A minibinder against an Ead/Ea22-like family protein

The binder covers a largely helical surface in the C-terminal half of an Ead/Ea22-like family protein from Enterobacteriaceae. Two stretches of the target form this surface, which has many nonpolar side chains and a few charged and polar ones. The binder has 94 residues and lies against it with its first and third helices.

Target sequence: MITEKNNVFYCDCGFFFQRGRSGAHDCADGLRNKLADSEAKCAALAAEVYDLKHPGTYLPSKRETPALDAFLAEVRASAITDALKSLDGVFDTDCVMESNGISYEDAEQRTAGAYAVSKALDEFAAQFRKGVQS

Starting binder sequence: GSSSAEEKEKEEAEKMAKMALKTLEKLKNFAKSLGKKKGVELVKGLIEELEEKQKKGEATLDSVMNIMYKAAIVFQMVRLPGIDADAVEEIVKQ

Backbone model:
């Protein structure tokens, strides 16, 4: 999937190029890197599970599971951003007017409200990700 | 060590809980402005749950995030037509 921001195109694999330049690239390299990262995360999770089930030569006096914590944080943060998908129509005052048969003033108030909630949820998810990483 | 890390996590959880309450109030007001009574009811329930956890010192990062995940689902129900409110209520209350 390719997206554009400020005349720069971004591929899901991590490749990017400016408008007017060649977008040719090997997505496989980016995807292989993503796969390797996922495999490393799975291995870390598996090691944590093994340690919890087999405490080894010491008592588990602290129950730190950093790989599990990071995984759950990303799952939860992604769930918030996924729930916010398809918000474009909510922010279009003219669309809200026509869809709901209301005045421009009322539609503008709805649009501002929806934007405020969407922005607050995005900021919350971003702060949560940052807090978990520290 | 770990007691210092626990104190930092508790401070972060309280910060996130305050941020969550502000967001829930905005969501409640948005649902109210649309006349979505079920949405207002569900958000009020999430606010009460979070406030109770704060009162008991039980507002962890996990619990606050779970409440906000539910808030995002209620937001979709409020803003989109045709969403099954009974299904959303079942998810939010579980």
């Amino acid at each position: 999937m390719i997206t554009e921001k400020n005349n720069v195109f971004y591929c899901d694999c991590g490749f990017f190029f400016q408008r007017g330049r060649s977008g040719a690239h090997d997505c496989a390299d980016g995807l292989r890197n993503k796969l390797a990262d996922s495999e490393a995360k799975c291995a870390a999770l598996a090691a944590e599970v093994y340690d919890l089930k087999h405490p080894g030569t010491y008592l588990p006096s602290k129950r730190e599971t950093p790989a599990l914590d990071a995984f759950l944080a990303e799952v939860r943060a992604s769930a918030i951003t996924d729930a916010l998908k398809s918000l474009d129509g909510v922010f279009d005052t003219d669309c809200v007017m026509e869809s709901n048969g209301i005045s421009y003033e009322d539609a503008e108030q709805r649009t501002a409200g929806a934007y405020a909630v969407s922005k607050a949820l995005d900021e919350f998810a971003a702060q949560f990700r940052k807090g978990v990483q520290s | 060590g770990s007691s210092s890390a626990e104190e930092k996590e508790k401070e972060e959880a309280e910060k996130m809980a305050k941020m969550a309450l502000k967001t829930l109030e905005k969501l409640k007001n948005f649902a109210k402005s649309l006349g979505k009574k079920k949405g207002v009811e569900l958000v009020k329930g999430l606010i009460e749950e979070l406030e109770e956890k704060q009162k008991k010192g039980e507002a962890t990062l996990d619990s606050v995030m779970n409440i906000m995940y539910k808030a995002a689902i209620v937001f979709q129900m409020v803003r989109l037509p045709g969403i099954d409110a009974d299904a959303v209520e079942e998810i939010v209350k579980q």

All structures and changes in binding described here are computed, and none has been checked by measurement. Each design adds one mutation to the template, the best design up to that point, and is compared with it. The starting binder is the first template.

The M68R design, altered in helix 3, is compared with the template, and its predicted binding is far worse. M68 rests against target F124, whereas the arginine variant cannot be placed on the target with confidence. The likely cause is the cost of burying a charge among nonpolar side chains. M68 stays.

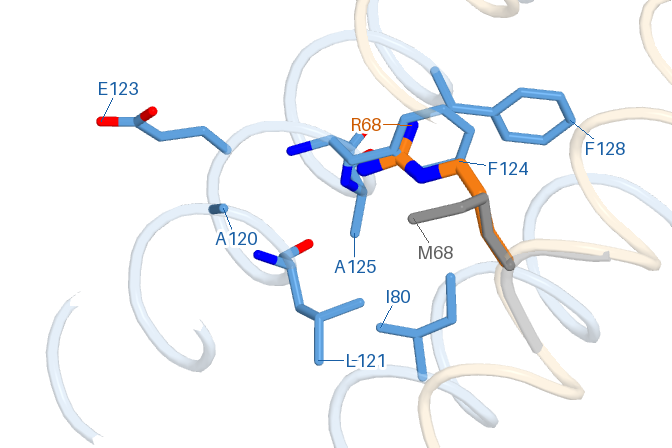
M68R is laid onto the template's pose, with the old side chain in gray, the new one in orange and target residues, including I80, L121 and F124, in blue. In every panel, a dashed line is a polar contact in that particular model; the text goes by what most predictions agree on, which may be fewer bonds.

Binding after Y69E, also in helix 3, is predicted to be stronger. The tyrosine lies against target A79, while the glutamate forms a salt bridge with target R76. Binder D62 now pairs with R76 too, and binder E12 gains a hydrogen bond to target Q127. Matching the arginine's positive charge probably outweighs the lost contact with a small alanine. This design becomes the template.

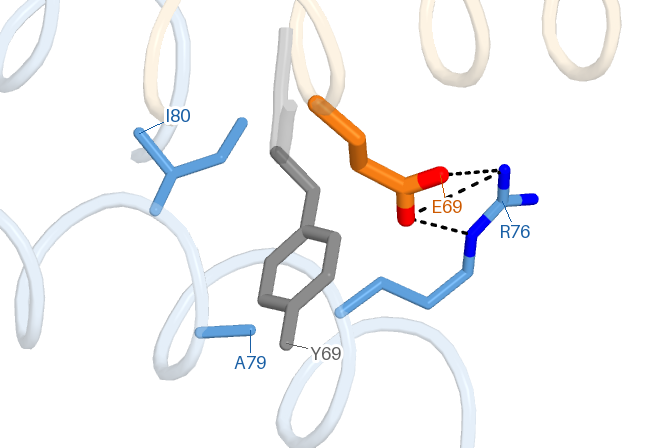
Y69E is shown with target R76, A79 and I80.

If M16N is made in helix 1, recognition of the target is expected to stay much the same. Methionine touches target F124, Q127 and F128, and the shorter, polar asparagine reaches only F124. Binder L61 picks up a contact with target G131, which may offset the loss. The template keeps M16.

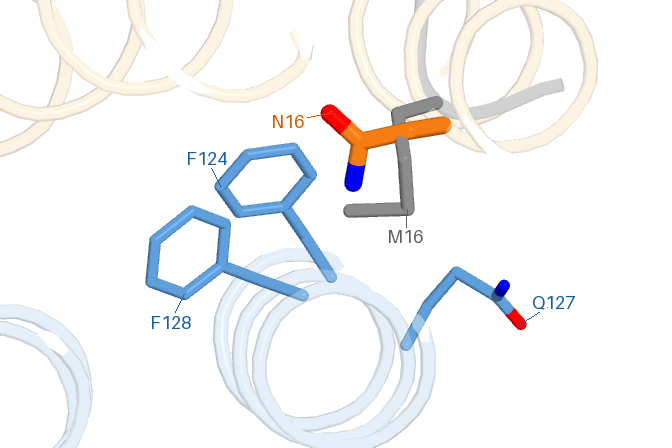
M16N is shown beside target F124, Q127 and F128.

In the modelled complex, E12S in helix 1 is roughly neutral for affinity. Serine gives up the glutamate's hydrogen bond to target Q127 and only grazes target G131. That bond seems to be worth little, as is common where water competes for polar groups. The mutation is not carried forward.

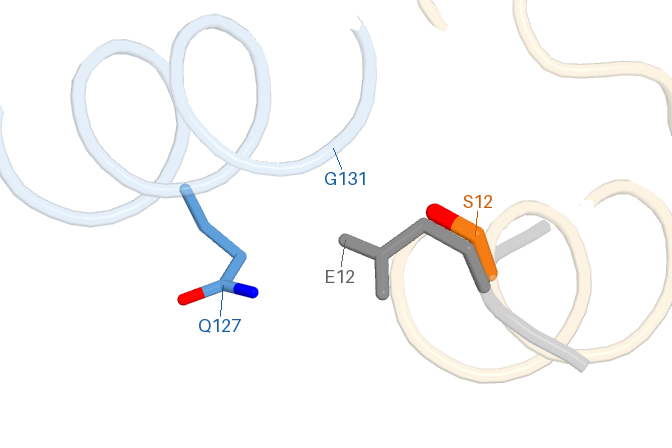
E12S appears with target Q127 and G131.

As a variant of the template, L61I is predicted to bind about equally well. In helix 3, isoleucine settles against target F128, which leucine hardly reaches, but binder E12 loses its contact with target G131. These small changes may cancel, and L61 stays.

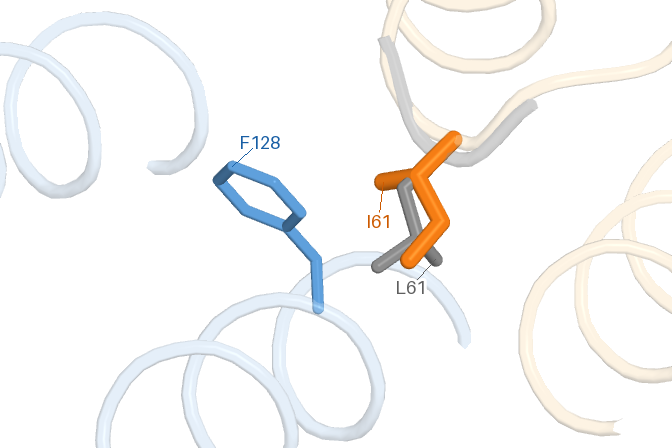
L61I is drawn next to target F128.

For M16Y, predicted binding to the target is lower. Tyrosine keeps the methionine's contacts with target F124, Q127 and F128 and adds a hydrogen bond to the Q127 backbone. However, binder E12 loses its hold on target Q127 and G131, and binder M19 parts from target E123. The bulky ring may disturb the fit of its helix 1 neighbours. The template is unchanged.

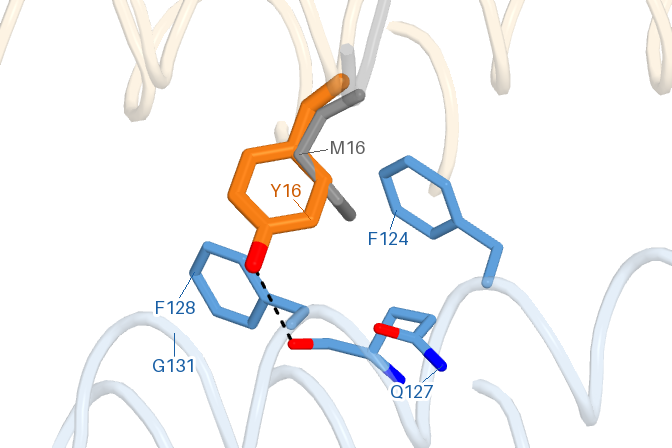
M16Y is shown among target F124, Q127, F128 and G131.

Set against the template, the E12K design is judged about equivalent in predicted binding. Lysine still touches target G131 and trades the hydrogen bond to Q127 for bonds to the G131 backbone and S134, at the end of the target chain. With glutamate, serine and lysine faring alike, charge appears to matter little here. E12 stays.

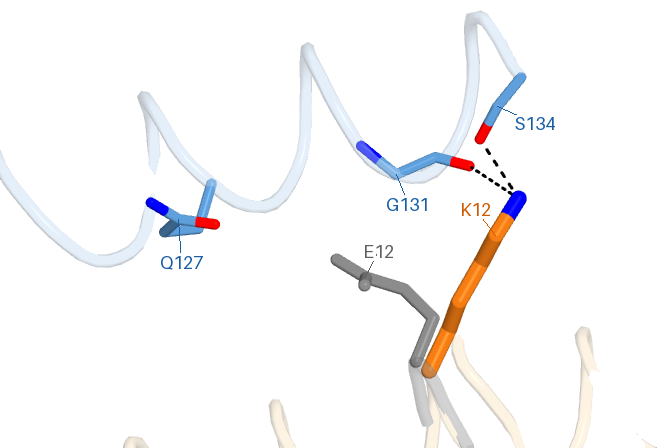
E12K appears with target Q127, G131 and S134.

Binding after A72L is computed to be stronger. In the template, this helix 3 alanine has no consistent contact with the target, whereas leucine reaches target I80, A83 and L84. The larger nonpolar side chain probably fills a gap and shields these residues from water. The template now carries Y69E and A72L.

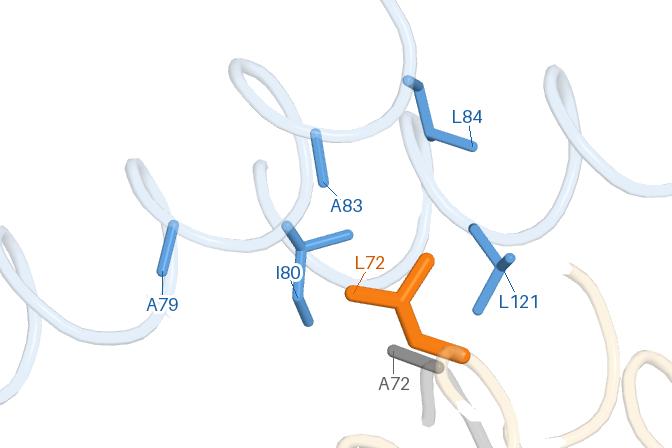
A72L is shown with target A79, I80, A83, L84 and L121.

Should L21F be made in helix 1, recognition is predicted to continue essentially unaltered. Neither leucine nor phenylalanine engages the target in any lasting way. A salt bridge appears elsewhere, between binder E6 and target K62, without evident benefit. L21 is retained.

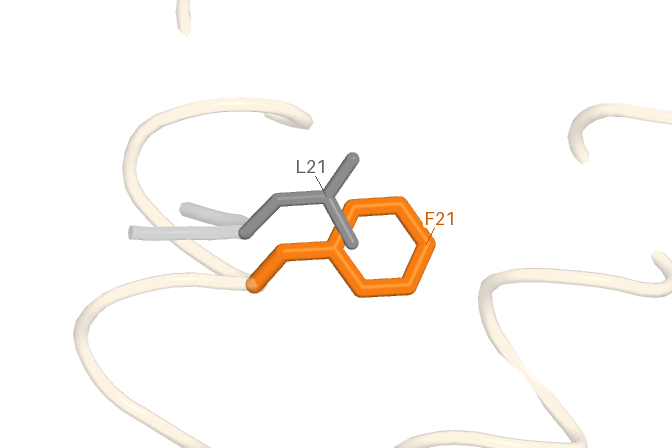
L21F is shown with no target residue close enough to draw.

In the modelled complex, F75V in helix 3 reduces affinity. Phenylalanine spans both stretches of the target site, touching L84 on one and A114, V117, S118 and L121 on the other. Valine touches only target L87, and binder L80 loses its own contact with that residue. Valine seems too short to bridge the site, and F75 stays.

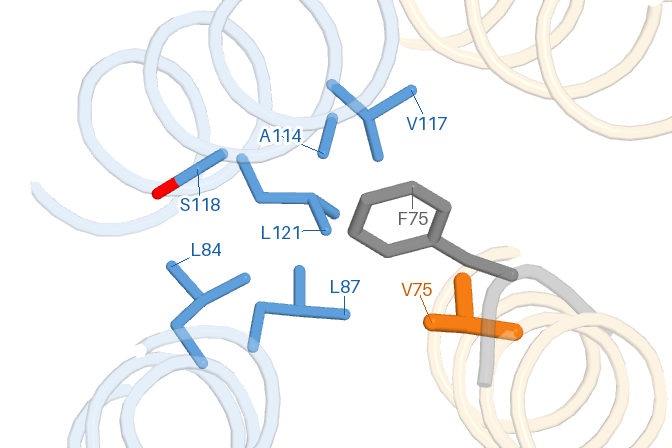
F75V is drawn among target L84, L87, A114, V117, S118 and L121.

The M16L variant is expected to be about as effective a binder as the template. Leucine preserves the contacts with target F124, Q127 and F128, and binder Q76 comes to rest on target L87. Taken with the asparagine and tyrosine designs, this suggests that position 16 is more sensitive to excess bulk than to polarity. M16 is kept.

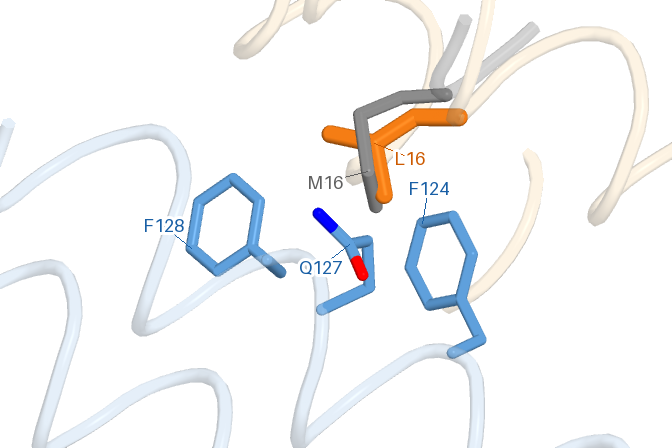
M16L appears beside target F124, Q127 and F128.

For F75G, computed binding is lower. Glycine has no side chain to replace the ring's contacts. Binder L72 also loses target L84 and binder R79 loses target F91, although binder K26 gains target A116. As with valine, lost nonpolar packing is the likely cause, and glycine may also loosen the helix. The template keeps F75.

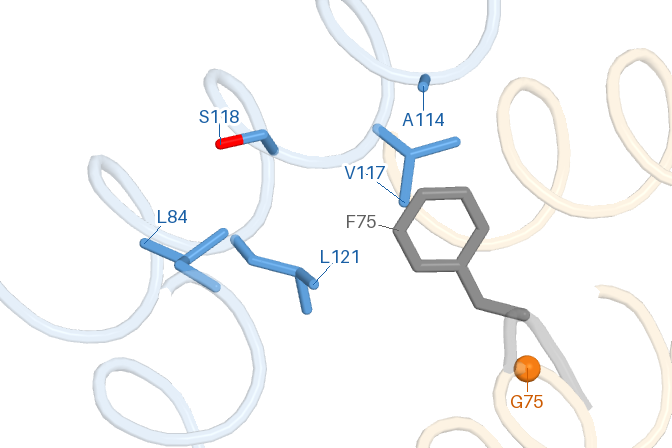
F75G is shown with target L84, A114, V117, S118 and L121.

The Q76K design, compared with the template, has roughly equivalent predicted binding. The helix 3 glutamine only brushes target A83 and L87, while lysine lies against L87. Binder F75 also gains a contact with L87, and binder R79 a hydrogen bond to its backbone. In exchange, binder L72 and L80 lose target L84 and L87, respectively. The gains and losses appear to balance, and Q76 stays.

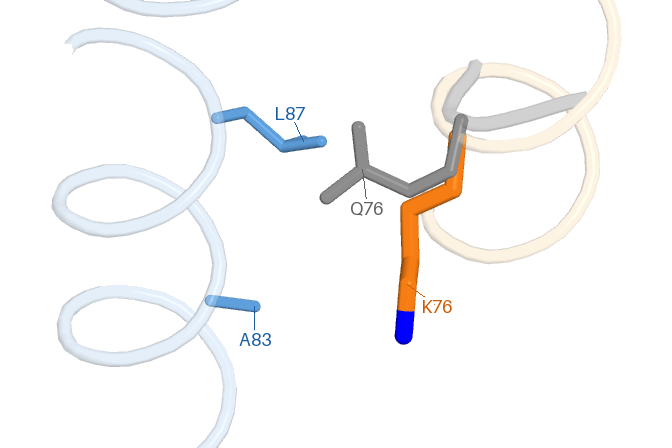
Q76K is drawn with target A83 and L87.

Binding after R79V, at the end of helix 3, is predicted to be stronger. Arginine touches target L87 and F91, while valine touches L87 and V90. Binder F75 gains target L87 but loses L121, and binder K15 loses target Q127. A compact nonpolar side chain plausibly suits this hydrophobic patch better than a long, charged one with no salt bridge to the target. R79V joins the template.

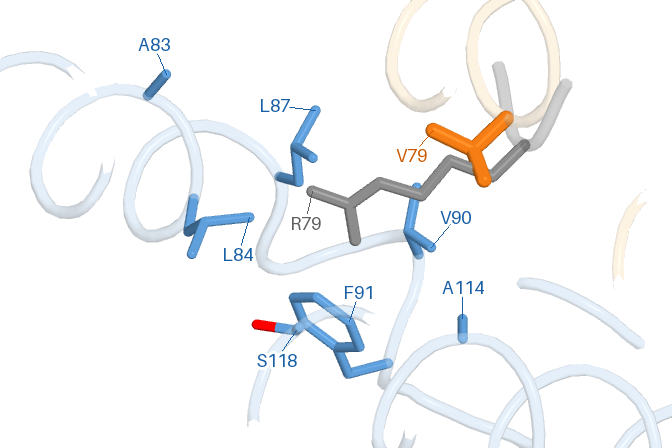
R79V is shown near target residues including L87, V90 and F91.

If V43A is made, recognition of the target is expected to remain about as it is. This position is in helix 2, and neither valine nor alanine makes a stable contact with the target, which probably explains the indifference. V43 stays.

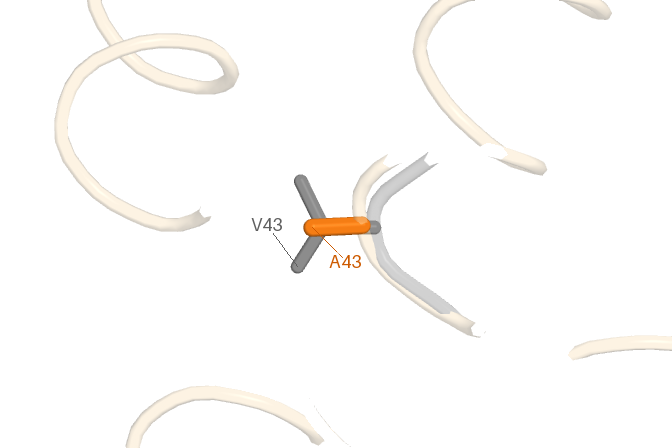
V43A appears with no target residue near enough to be drawn.

For the modelled complex, M65I in helix 3 is close to neutral in affinity. Isoleucine meets target R76, I80, F124 and F128 just as methionine does, though binder L61 loses its contact with target V132. Either nonpolar side chain seems able to fill this space. The template keeps M65.

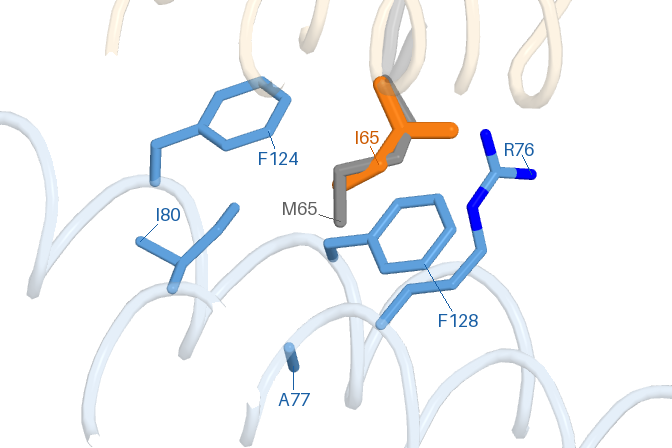
M65I is shown among target R76, A77, I80, F124 and F128.

The best design overall carries Y69E, A72L and R79V. It is predicted to bind far better than the starting binder, and its interface is modelled with confidence.

Final binder sequence: GSSSAEEKEKEEAEKMAKMALKTLEKLKNFAKSLGKKKGVELVKGLIEELEEKQKKGEATLDSVMNIMEKALIVFQMVVLPGIDADAVEEIVKQ

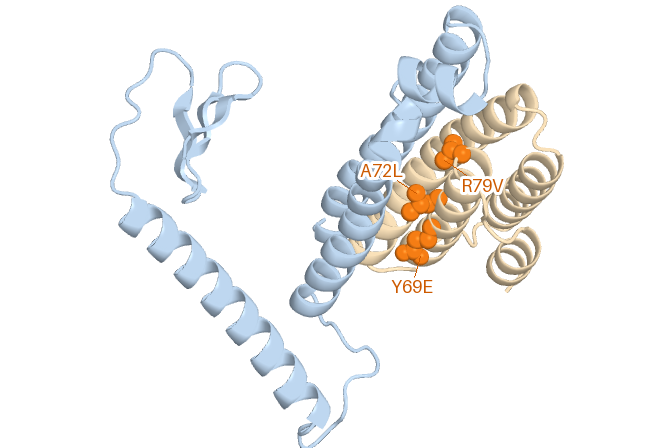
The whole final complex is shown with the target in pale blue, the binder in pale orange and the side chains introduced by Y69E, A72L and R79V as orange spheres.

The predictions favor a well-filled nonpolar face on binder helix 3. That means leucine at 72 against target I80, A83 and L84, a large ring at 75 bridging the two stretches of the site, and valine at 79 against target L87 and V90. Methionine at 68 and either methionine or isoleucine at 65 cover target F124. Beside this face, the predictions favor an acidic residue at 69, which joins binder D62 in pairing with target R76.

On helix 1, binder M19, T23, L27, F30 and L34 line the target from Q127 back to R110, though no design tests their individual worth. Positions 12, 21, 43, 61 and 76 tolerate the mutations tried, and position 16 accepts methionine, leucine or asparagine. The changes to avoid, by these predictions, are a bulky aromatic at 16, a small side chain at 75 and, above all, arginine at 68.